# Shaping a minibinder for an RTX toxin-activating lysine-acyltransferase

Our target is an RTX toxin-activating lysine-acyltransferase from Hyphomicrobiales. The site we are looking at is mostly helical, with hydrophobic side chains lying among charged and polar ones.

Here is the target sequence: MDGAVGAEPVNQMNGQISEETKKKLAGAKAALQSTFGQVVLAMSSVPRYRSQMISDLSHLVIDPLINDRVAIATPKASSGIEPPAIAIWATVSSEVDARISEQTKAGVFPIRLKPEDWKSGEIVWLLDVIAPTRELATLVLTQFHQVAKQDSIKIHPMVAHLVDPEVLSKLSTTGSSPSDTVGDEPSKHLN

And here is our starting design, a helical minibinder of 65 residues: SMSFIELFRHVLVLLVSNPGISFEEAIRRIEEDEELTEEEKEEAKQLLKLYYKLYGGKNLLFFFF

Computed backbone of the complex, before any changes:
Amino acid sequence: MDGAVGAEPVNQMNGQISEETKKKLAGAKAALQSTFGQVVLAMSSVPRYRSQMISDLSHLVIDPLINDRVAIATPKASSGIEPPAIAIWATVSSEVDARISEQTKAGVFPIRLKPEDWKSGEIVWLLDVIAPTRELATLVLTQFHQVAKQDSIKIHPMVAHLVDPEVLSKLSTTGSSPSDTVGDEPSKHLN
Amino acid sequence: SMSFIELFRHVLVLLVSNPGISFEEAIRRIEEDEELTEEEKEEAKQLLKLYYKLYGGKNLLFFFF
């Protein structure tokens, strides 16, 4: 072995990808693939996504996923065959907030964001909840509120119609409902 | 600090947000990143080396999945 006098185990790893890093990478990729699949399955189960193309999965699923802006909930009593409920959210700058508001006023759904928009600031938007039942949608909203740790949450009008309104109003910590304080409902409903 | 999956996501965001970024510029961005510890910078650079070696800075989706 060359360099036996001065060789250290750490030096043997220089210039190579360690087996530990390869294993961690394989695990991280598997976890992201699993979450990606769950989100796509959930989207395929609701009409509001029926006109999306495969190329749209990049901005609809990959971008929030890599920014850690996807929350998944499964009921404790699940038999393992029930689809998960999904929340998609962002923390945005005032500039991005204005762009989301413009899109909601124009009836645009799904909301379009750039990769850098998802964590551009501190204004919390709940952009969608995808669930087979109102009960699961409400569970996801509850878990999202715990994760977001926010007093003020802006909620897309589509989401407000999908969850239990009593639970929605209880999750406001600013003295008003986030959807009520926005005061901006779209004039048409999406599938 | 960051878990490995959080660090992996951090690198992915860099690449997605800067399409066509060169290996050298990506390394510079990591080295200048004040949110990363020195250990995290070294691990992120290993991920970048792997990505550019396997894909030449192209087909980012295959590196994700």
């Amino acid at each position: 072995m060359d360099g036996a006098v001065g060789a250290e185990p750490v030096n043997q790893m220089n210039g190579q990808i360690s087996e530990e890093t390869k294993k961690k990478l394989a695990g991280a990729k598997a976890a992201l693939q699993s979450t990606f699949g769950q989100v796509v399955l959930a989207m395929s189960s609701v009409p509001r996504y029926r006109s999306q193309m495969i190329s749209d999965l990049s901005h609809l699923v990959i971008d929030p996923l890599i920014n850690d802006r996807v929350a998944i909930a499964t009921p404790k009593a699940s038999s393992g065959i029930e689809p998960p409920a999904i929340a998609i959210w962002a923390t945005v700058s005032s500039e991005v907030d204005a762009r989301i508001s413009e899109q909601t006023k124009a009836g645009v759904f799904p909301i379009r964001l750039k990769p850098e928009d998802w964590k551009s600031g501190e204004i919390v938007w709940l952009l969608d909840v995808i669930a087979p039942t109102r009960e699961l949608a409400t569970l996801v909203l509850t878990q999202f509120h715990q994760v977001a740790k926010q007093d003020s949450i802006k909620i897309h009008p589509m989401v407000a119609h999908l969850v239990d309104p009593e639970v929605l109003s209880k999750l406001s910590t600013t003295g008003s409902s986030p959807s009520d304080t926005v005061g901006d409902e779209p004039s048409k409903h999406l599938n | 600090s960051m878990s490995f999956i959080e660090l992996f996501r951090h690198v992915l965001v860099l690449l997605v947000s800067n399409p066509g970024i060169s290996f050298e510029e990506a390394i510079r961005r990591i080295e200048e990143d004040e949110e990363l510890t020195e250990e995290e910078k070294e691990e992120a650079k290993q991920l970048l080396k792997l990505y550019y070696k396997l894909y030449g800075g192209k087909n980012l989706l295959f590196f994700f999945f």

Every structure and binding outcome that follows is a computational estimate, and none has been measured. We build each candidate on the current lead and compare the two, beginning with the starting design as the lead.

## F64->M and F65->H

Let's begin at the binder's tail. F64 only grazes target K29, while F65 rests against target L32, F36 and I62 and makes a backbone hydrogen bond to Q33.

With both replacements, binding is expected to stay about level, so we keep the current lead. M64 reaches target I62 and hydrogen-bonds through its backbone to Q33. H65 keeps its own backbone bond but loses the packing. Perhaps a gain and a loss offset each other.

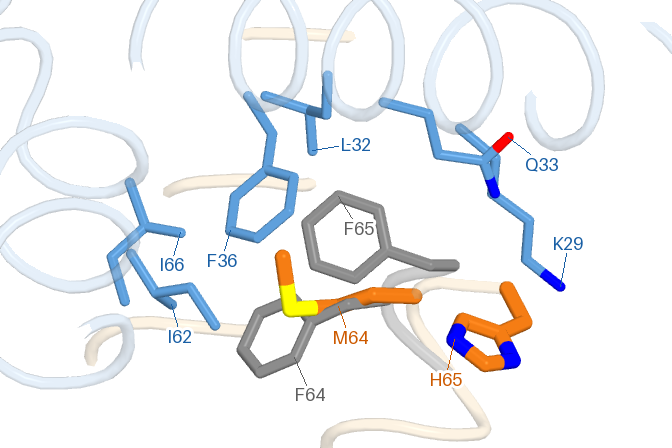
F64->M and F65->H, with old side chains in gray, new ones in orange, and target K29, L32, Q33, F36, I62 and I66 in blue. Only one of the repeated predictions is pictured each time, with dashes for its possible hydrogen bonds; some don't hold up in repeat predictions, and the text doesn't count them.

## F4->I and R9->A

Now to the binder's first helix. F4 lies against target K24, L25 and A28. R9 touches target I66, forms a salt bridge with D68 and hydrogen-bonds to the backbone of L65.

If we make these replacements, the binder is predicted to bind far worse. No reliable pose emerges, so we cannot inspect new contacts. Losing the aromatic ring, the salt bridge or both could be responsible.

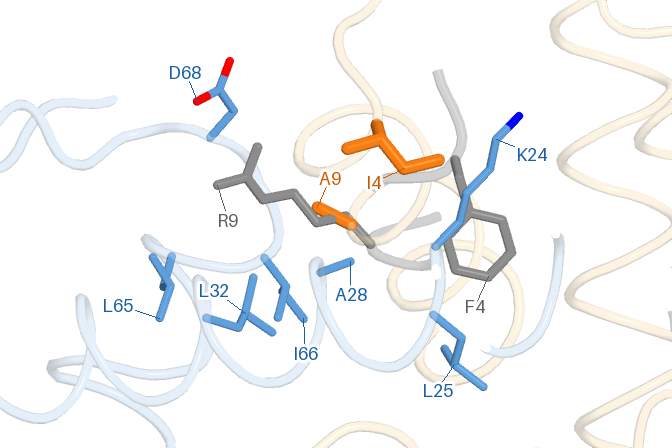
F4->I and R9->A, with target K24, L25, A28, L32, L65, I66 and D68.

## F8->E and F63->R

Binder F8, also in helix 1, nestles among target L25, A28, K29 and L32. Binder F63, in helix 4, makes a backbone hydrogen bond to target K29.

For this pair, the predicted outcome is a large loss of affinity. The candidate cannot be placed with confidence. Burying a carboxylate in a largely hydrophobic patch is probably costly, although the arginine may contribute too.

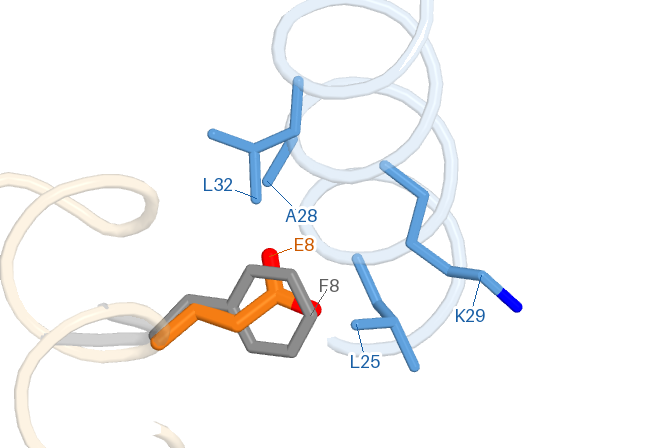
F8->E, laid onto the earlier design's pose, with target L25, A28, K29 and L32.

## L61->F

Here we have a single replacement in the binder's fourth helix, where L61 touches target I62.

Once phenylalanine is in place, we expect binding to stay about level, and the current lead stands. F61 touches the same target residue, which suggests that either hydrophobic side chain serves this contact.

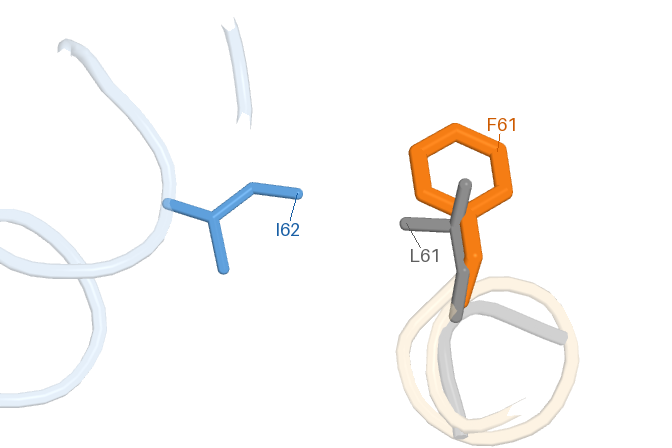
L61->F beside target I62.

## F4->T and S17->Y

Back in the binder's first helix, F4 covers target K24, L25 and A28, while S17 only brushes target P115 and E116.

If both are replaced, the binder is predicted to bind worse, and we get no trustworthy pose. Small, polar threonine plausibly cannot cover the surface that phenylalanine does, but we cannot separate that from the added bulk of tyrosine.

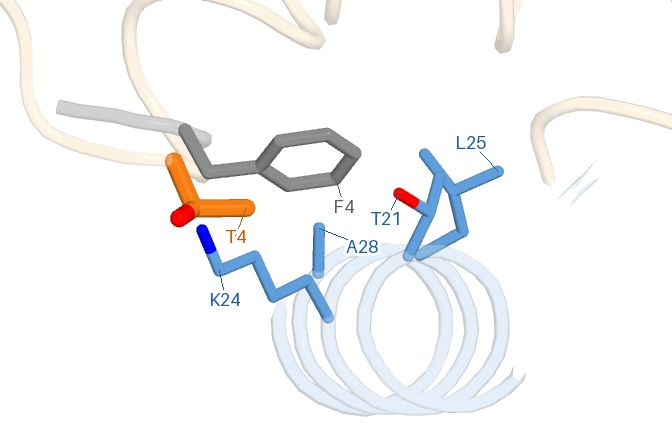
F4->T, with target T21, K24, L25 and A28.

## Q46->R and L60->F

Q46, in the binder's third helix, touches target I17 and hydrogen-bonds to T21. Binder L60, in helix 4, has no lasting contact with the target.

The prediction here is a large loss of affinity, with no dependable pose. Arginine may fit poorly where the shorter, neutral glutamine sits, or the new ring may disturb the binder's own packing.

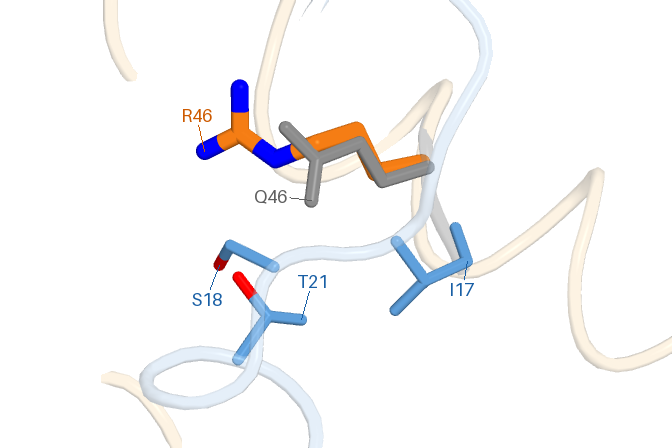
Q46->R, laid onto the earlier design's pose, with target I17, S18 and T21.

## R9->L and F65->D

This candidate changes binder R9, the salt-bridge partner of target D68, together with binder F65, whose ring lies on target L32, F36 and I62.

With these replacements, binding is expected to fall sharply, so the starting design remains the current lead. The pose is uncertain, but chemistry suggests two possible causes: leucine cannot form a salt bridge, and aspartate brings charge to a hydrophobic patch.

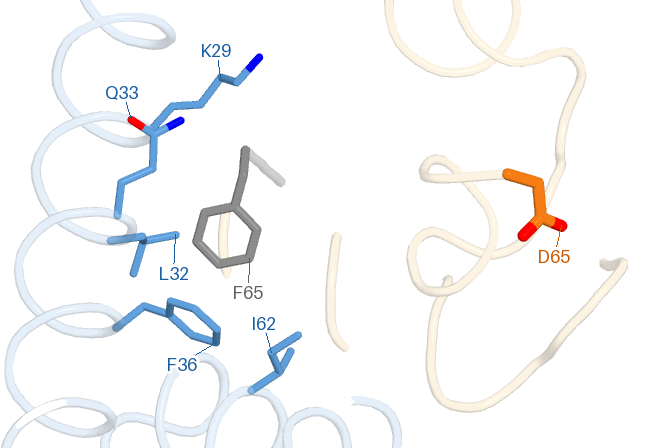
F65->D, laid onto the earlier design's pose, with target K29, L32, Q33, F36 and I62.

## L50->I and L54->E

Consider two leucines in the binder's third helix. L50 touches target I17, and L54 makes no consistent target contact.

If we replace both, the binder is predicted to bind far better, and this candidate becomes the current lead. I50 meets target I17, K22 and L25, while E54 forms a salt bridge with K22. Elsewhere, binder F23 reaches target M13, and binder F4 and E43 pick up target T21. Broader packing beside a complementary charge probably explains the gain, though we cannot credit either replacement alone.

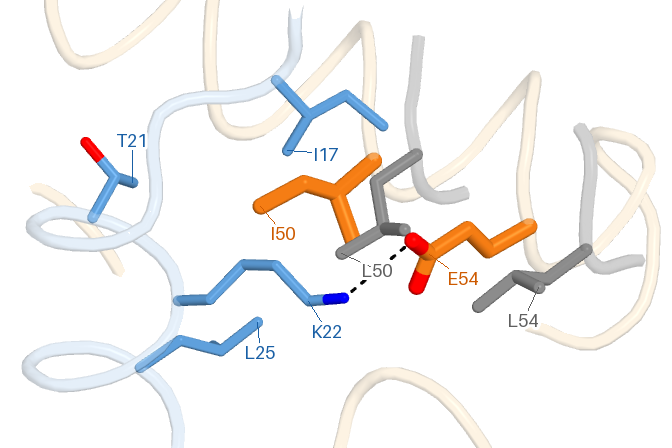
L50->I and L54->E, with target I17, T21, K22 and L25.

## I5->E and F23->L

In the current lead, I5 of helix 1 sits against target A28 and L32, and F23 of helix 2 touches target M13.

For these replacements, the computed outcome is a loss of affinity, so we leave them behind. E5 retains only target A28, and L23 has no stable target contact. Hydrogen bonds from binder R9, E43 and Q46 also disappear. Reduced hydrophobic contact at either position may loosen the wider interface.

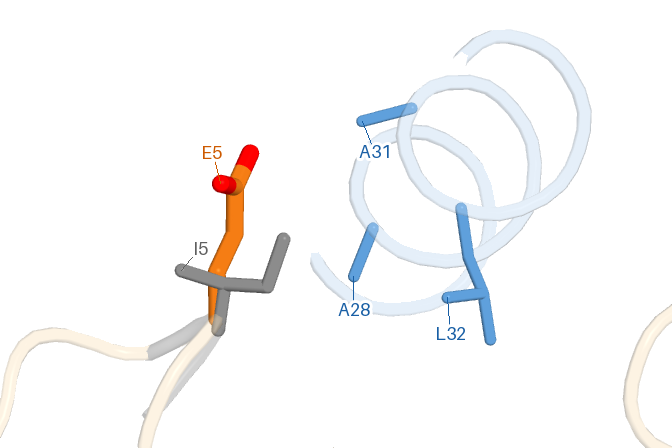
I5->E, with target A28, A31 and L32.

## F62->A

Binder F62, in helix 4, engages target K29 through a backbone hydrogen bond.

Once we trim it to alanine, binding is expected to decrease, so F62 stays. The backbone bond survives, yet binder V13 and V16 both lose contact with target I66. The ring may therefore work indirectly, supporting the binder's shape.

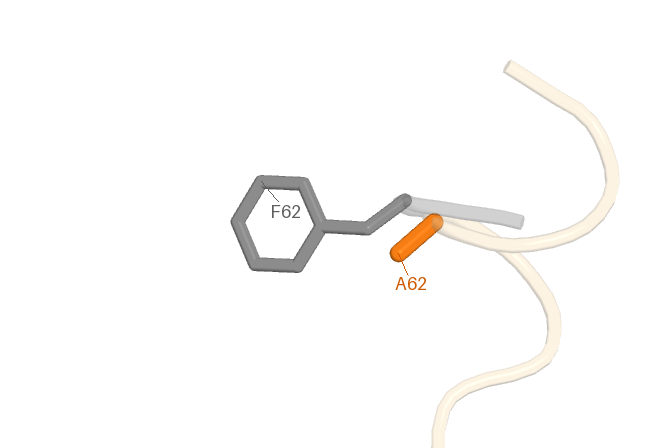
F62->A, with no target residue close enough to be drawn.

## F64->M

Now we take this helix 4 replacement by itself. In the current lead, F64 lies against target I62 and I66.

If methionine goes in, the binder is predicted to bind better, and we carry it forward. M64 touches the same target residues, so the contacts alone don't explain the gain. Its flexible side chain may simply fit those isoleucines more comfortably than a rigid ring.

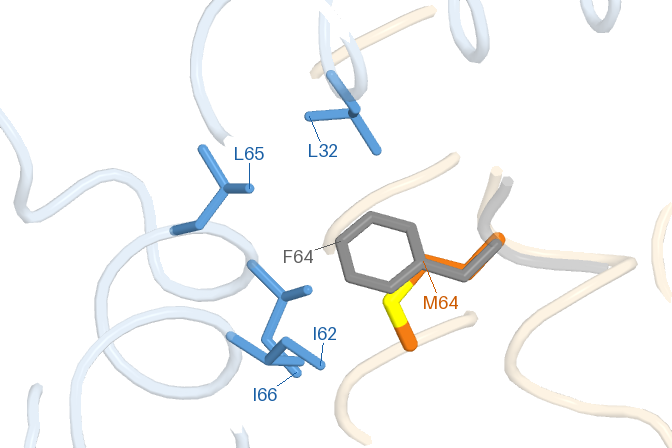
F64->M, with target L32, I62, L65 and I66.

## F65->H

Next door, binder F65 now contacts target L32, Q33, F36, I62 and L65, with a backbone hydrogen bond to Q33.

For histidine here, the predicted outcome is a loss of affinity, and we keep F65. H65 gives up target I62 and L65, and binder F8 and R9 also shed contacts. A smaller, more polar ring probably suits this patch less well. That fits the idea that the two tail replacements cancel out in our first candidate.

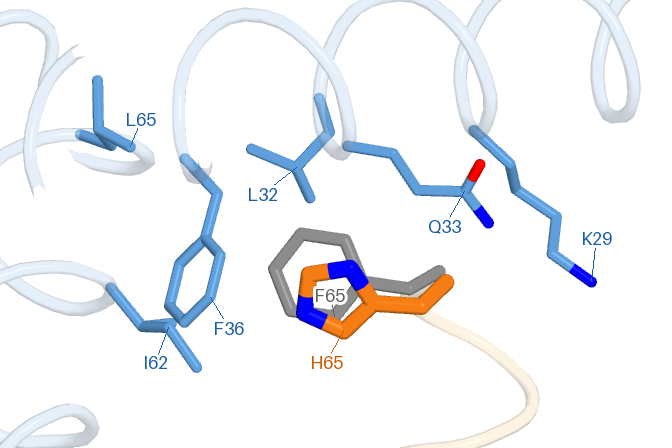
F65->H, with target K29, L32, Q33, F36, I62 and L65.

## S17->R and K53->V

Binder S17 scarcely reaches target P115 and E116, while binder K53, in helix 3, leans on target I17.

With both replaced, binding is expected to stay about level, and the current lead is unchanged. R17 touches target E116, and V53 touches target M13 and I17. Binder Q46 gains target I17, but binder Y52 loses target M13. Apparently this reshuffling brings little net benefit.

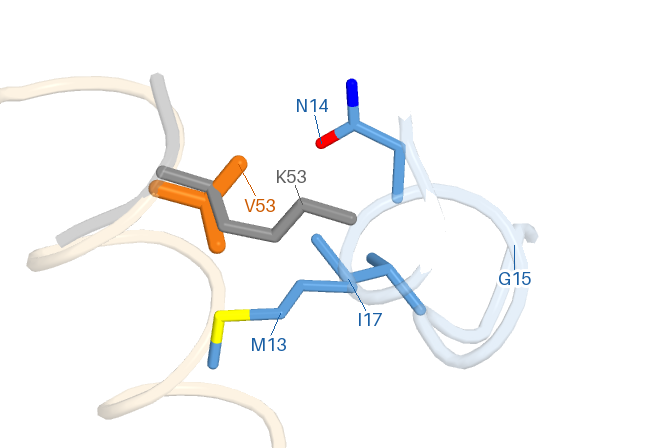
K53->V, with target M13, N14, G15 and I17.

## I5->P and S17->V

Both positions belong to the binder's first helix. I5 now touches just target A28, and S17 still skims target P115 and E116.

If we make this pair, the binder is predicted to bind better, and the candidate becomes the current lead. V17 settles against target P115 and E116, while P5 hardly reaches A28. Binder M64 gains target L32 as binder F8 loses it, and binder R9 loses its hydrogen bond to target L65. Valine's packing may outweigh those losses, and proline is often tolerated near the start of a helix, but neither replacement is tested alone.

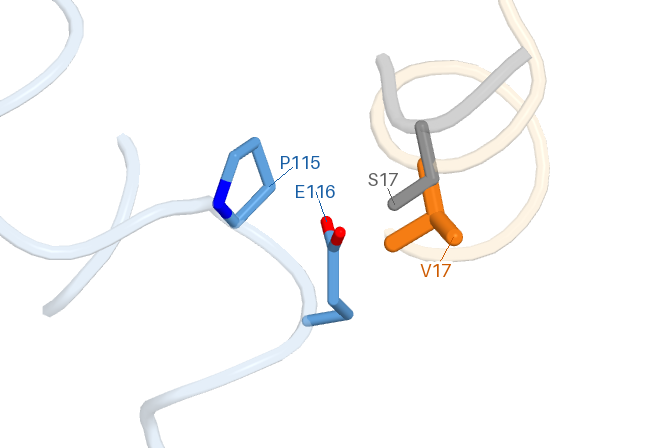
S17->V, with target P115 and E116.

## F4->N and F65->R

These replacements lie at opposite ends of the binder chain. F4 covers target T21, K24, L25 and A28, and F65 covers target L32, Q33, F36 and I62.

The predicted outcome is a large loss of affinity, so we keep the current lead. No reliable pose is available. Polar or charged side chains probably cannot stand in for these hydrophobic rings, though we cannot divide the loss between them.

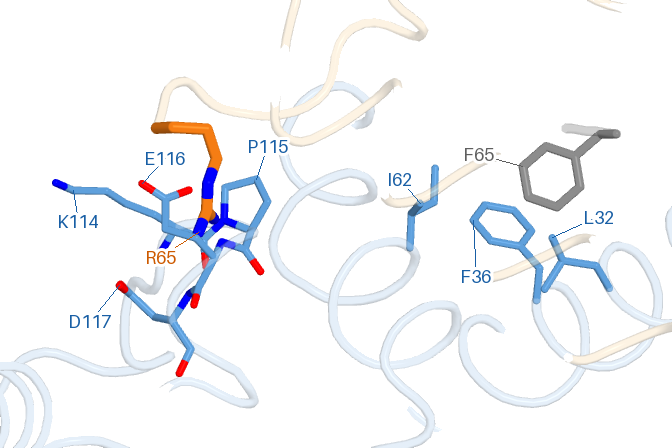
F65->R, laid onto the earlier design's pose, with target L32, F36, I62, K114, P115, E116 and D117.

## What this target wants from a binder

Our best design overall carries I5->P, S17->V, L50->I, L54->E and F64->M. Its interface is modelled with confidence, and it is predicted to bind far better than the starting design.

Here is its sequence: SMSFPELFRHVLVLLVVNPGISFEEAIRRIEEDEELTEEEKEEAKQLLKIYYKEYGGKNLLFFMF

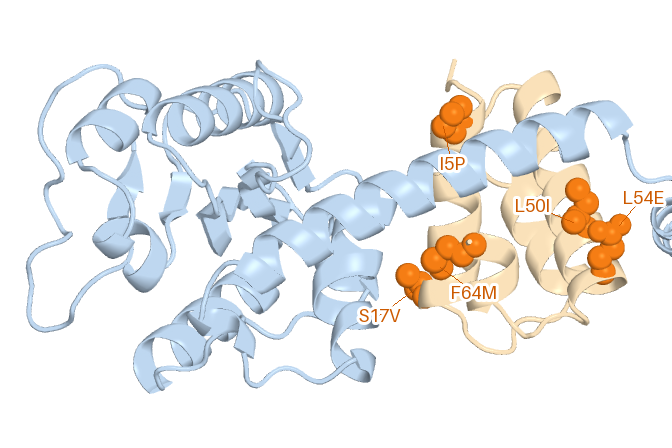
The whole final complex, with the target in pale blue, the binder in pale orange and the side chains that differ from the start as orange spheres.

So what should we take away? The predictions favor a hydrophobic center, with binder F4 and F8 over target L25 and A28, and binder L12, V13 and V16 around target I66. At the binder's tail, single replacements give our clearest evidence: phenylalanine over alanine at 62, methionine over phenylalanine at 64, and phenylalanine over histidine at 65. Position 61 accepts leucine or phenylalanine.

Around that center, the predictions favor complementary charges, pairing binder R9, E43 and E54 with target D68, K24 and K22, respectively. They also favor branched hydrophobic residues, with binder I50 against target I17 and L25, and binder V17 against target P115. Remember, though, that I50 arrives together with E54, V17 arrives with P5, and E43 is never varied.

Finally, the predictions argue against polar or charged residues at binder positions 4, 8 and 65, and against giving up R9 or Q46, although most of that evidence comes from paired replacements.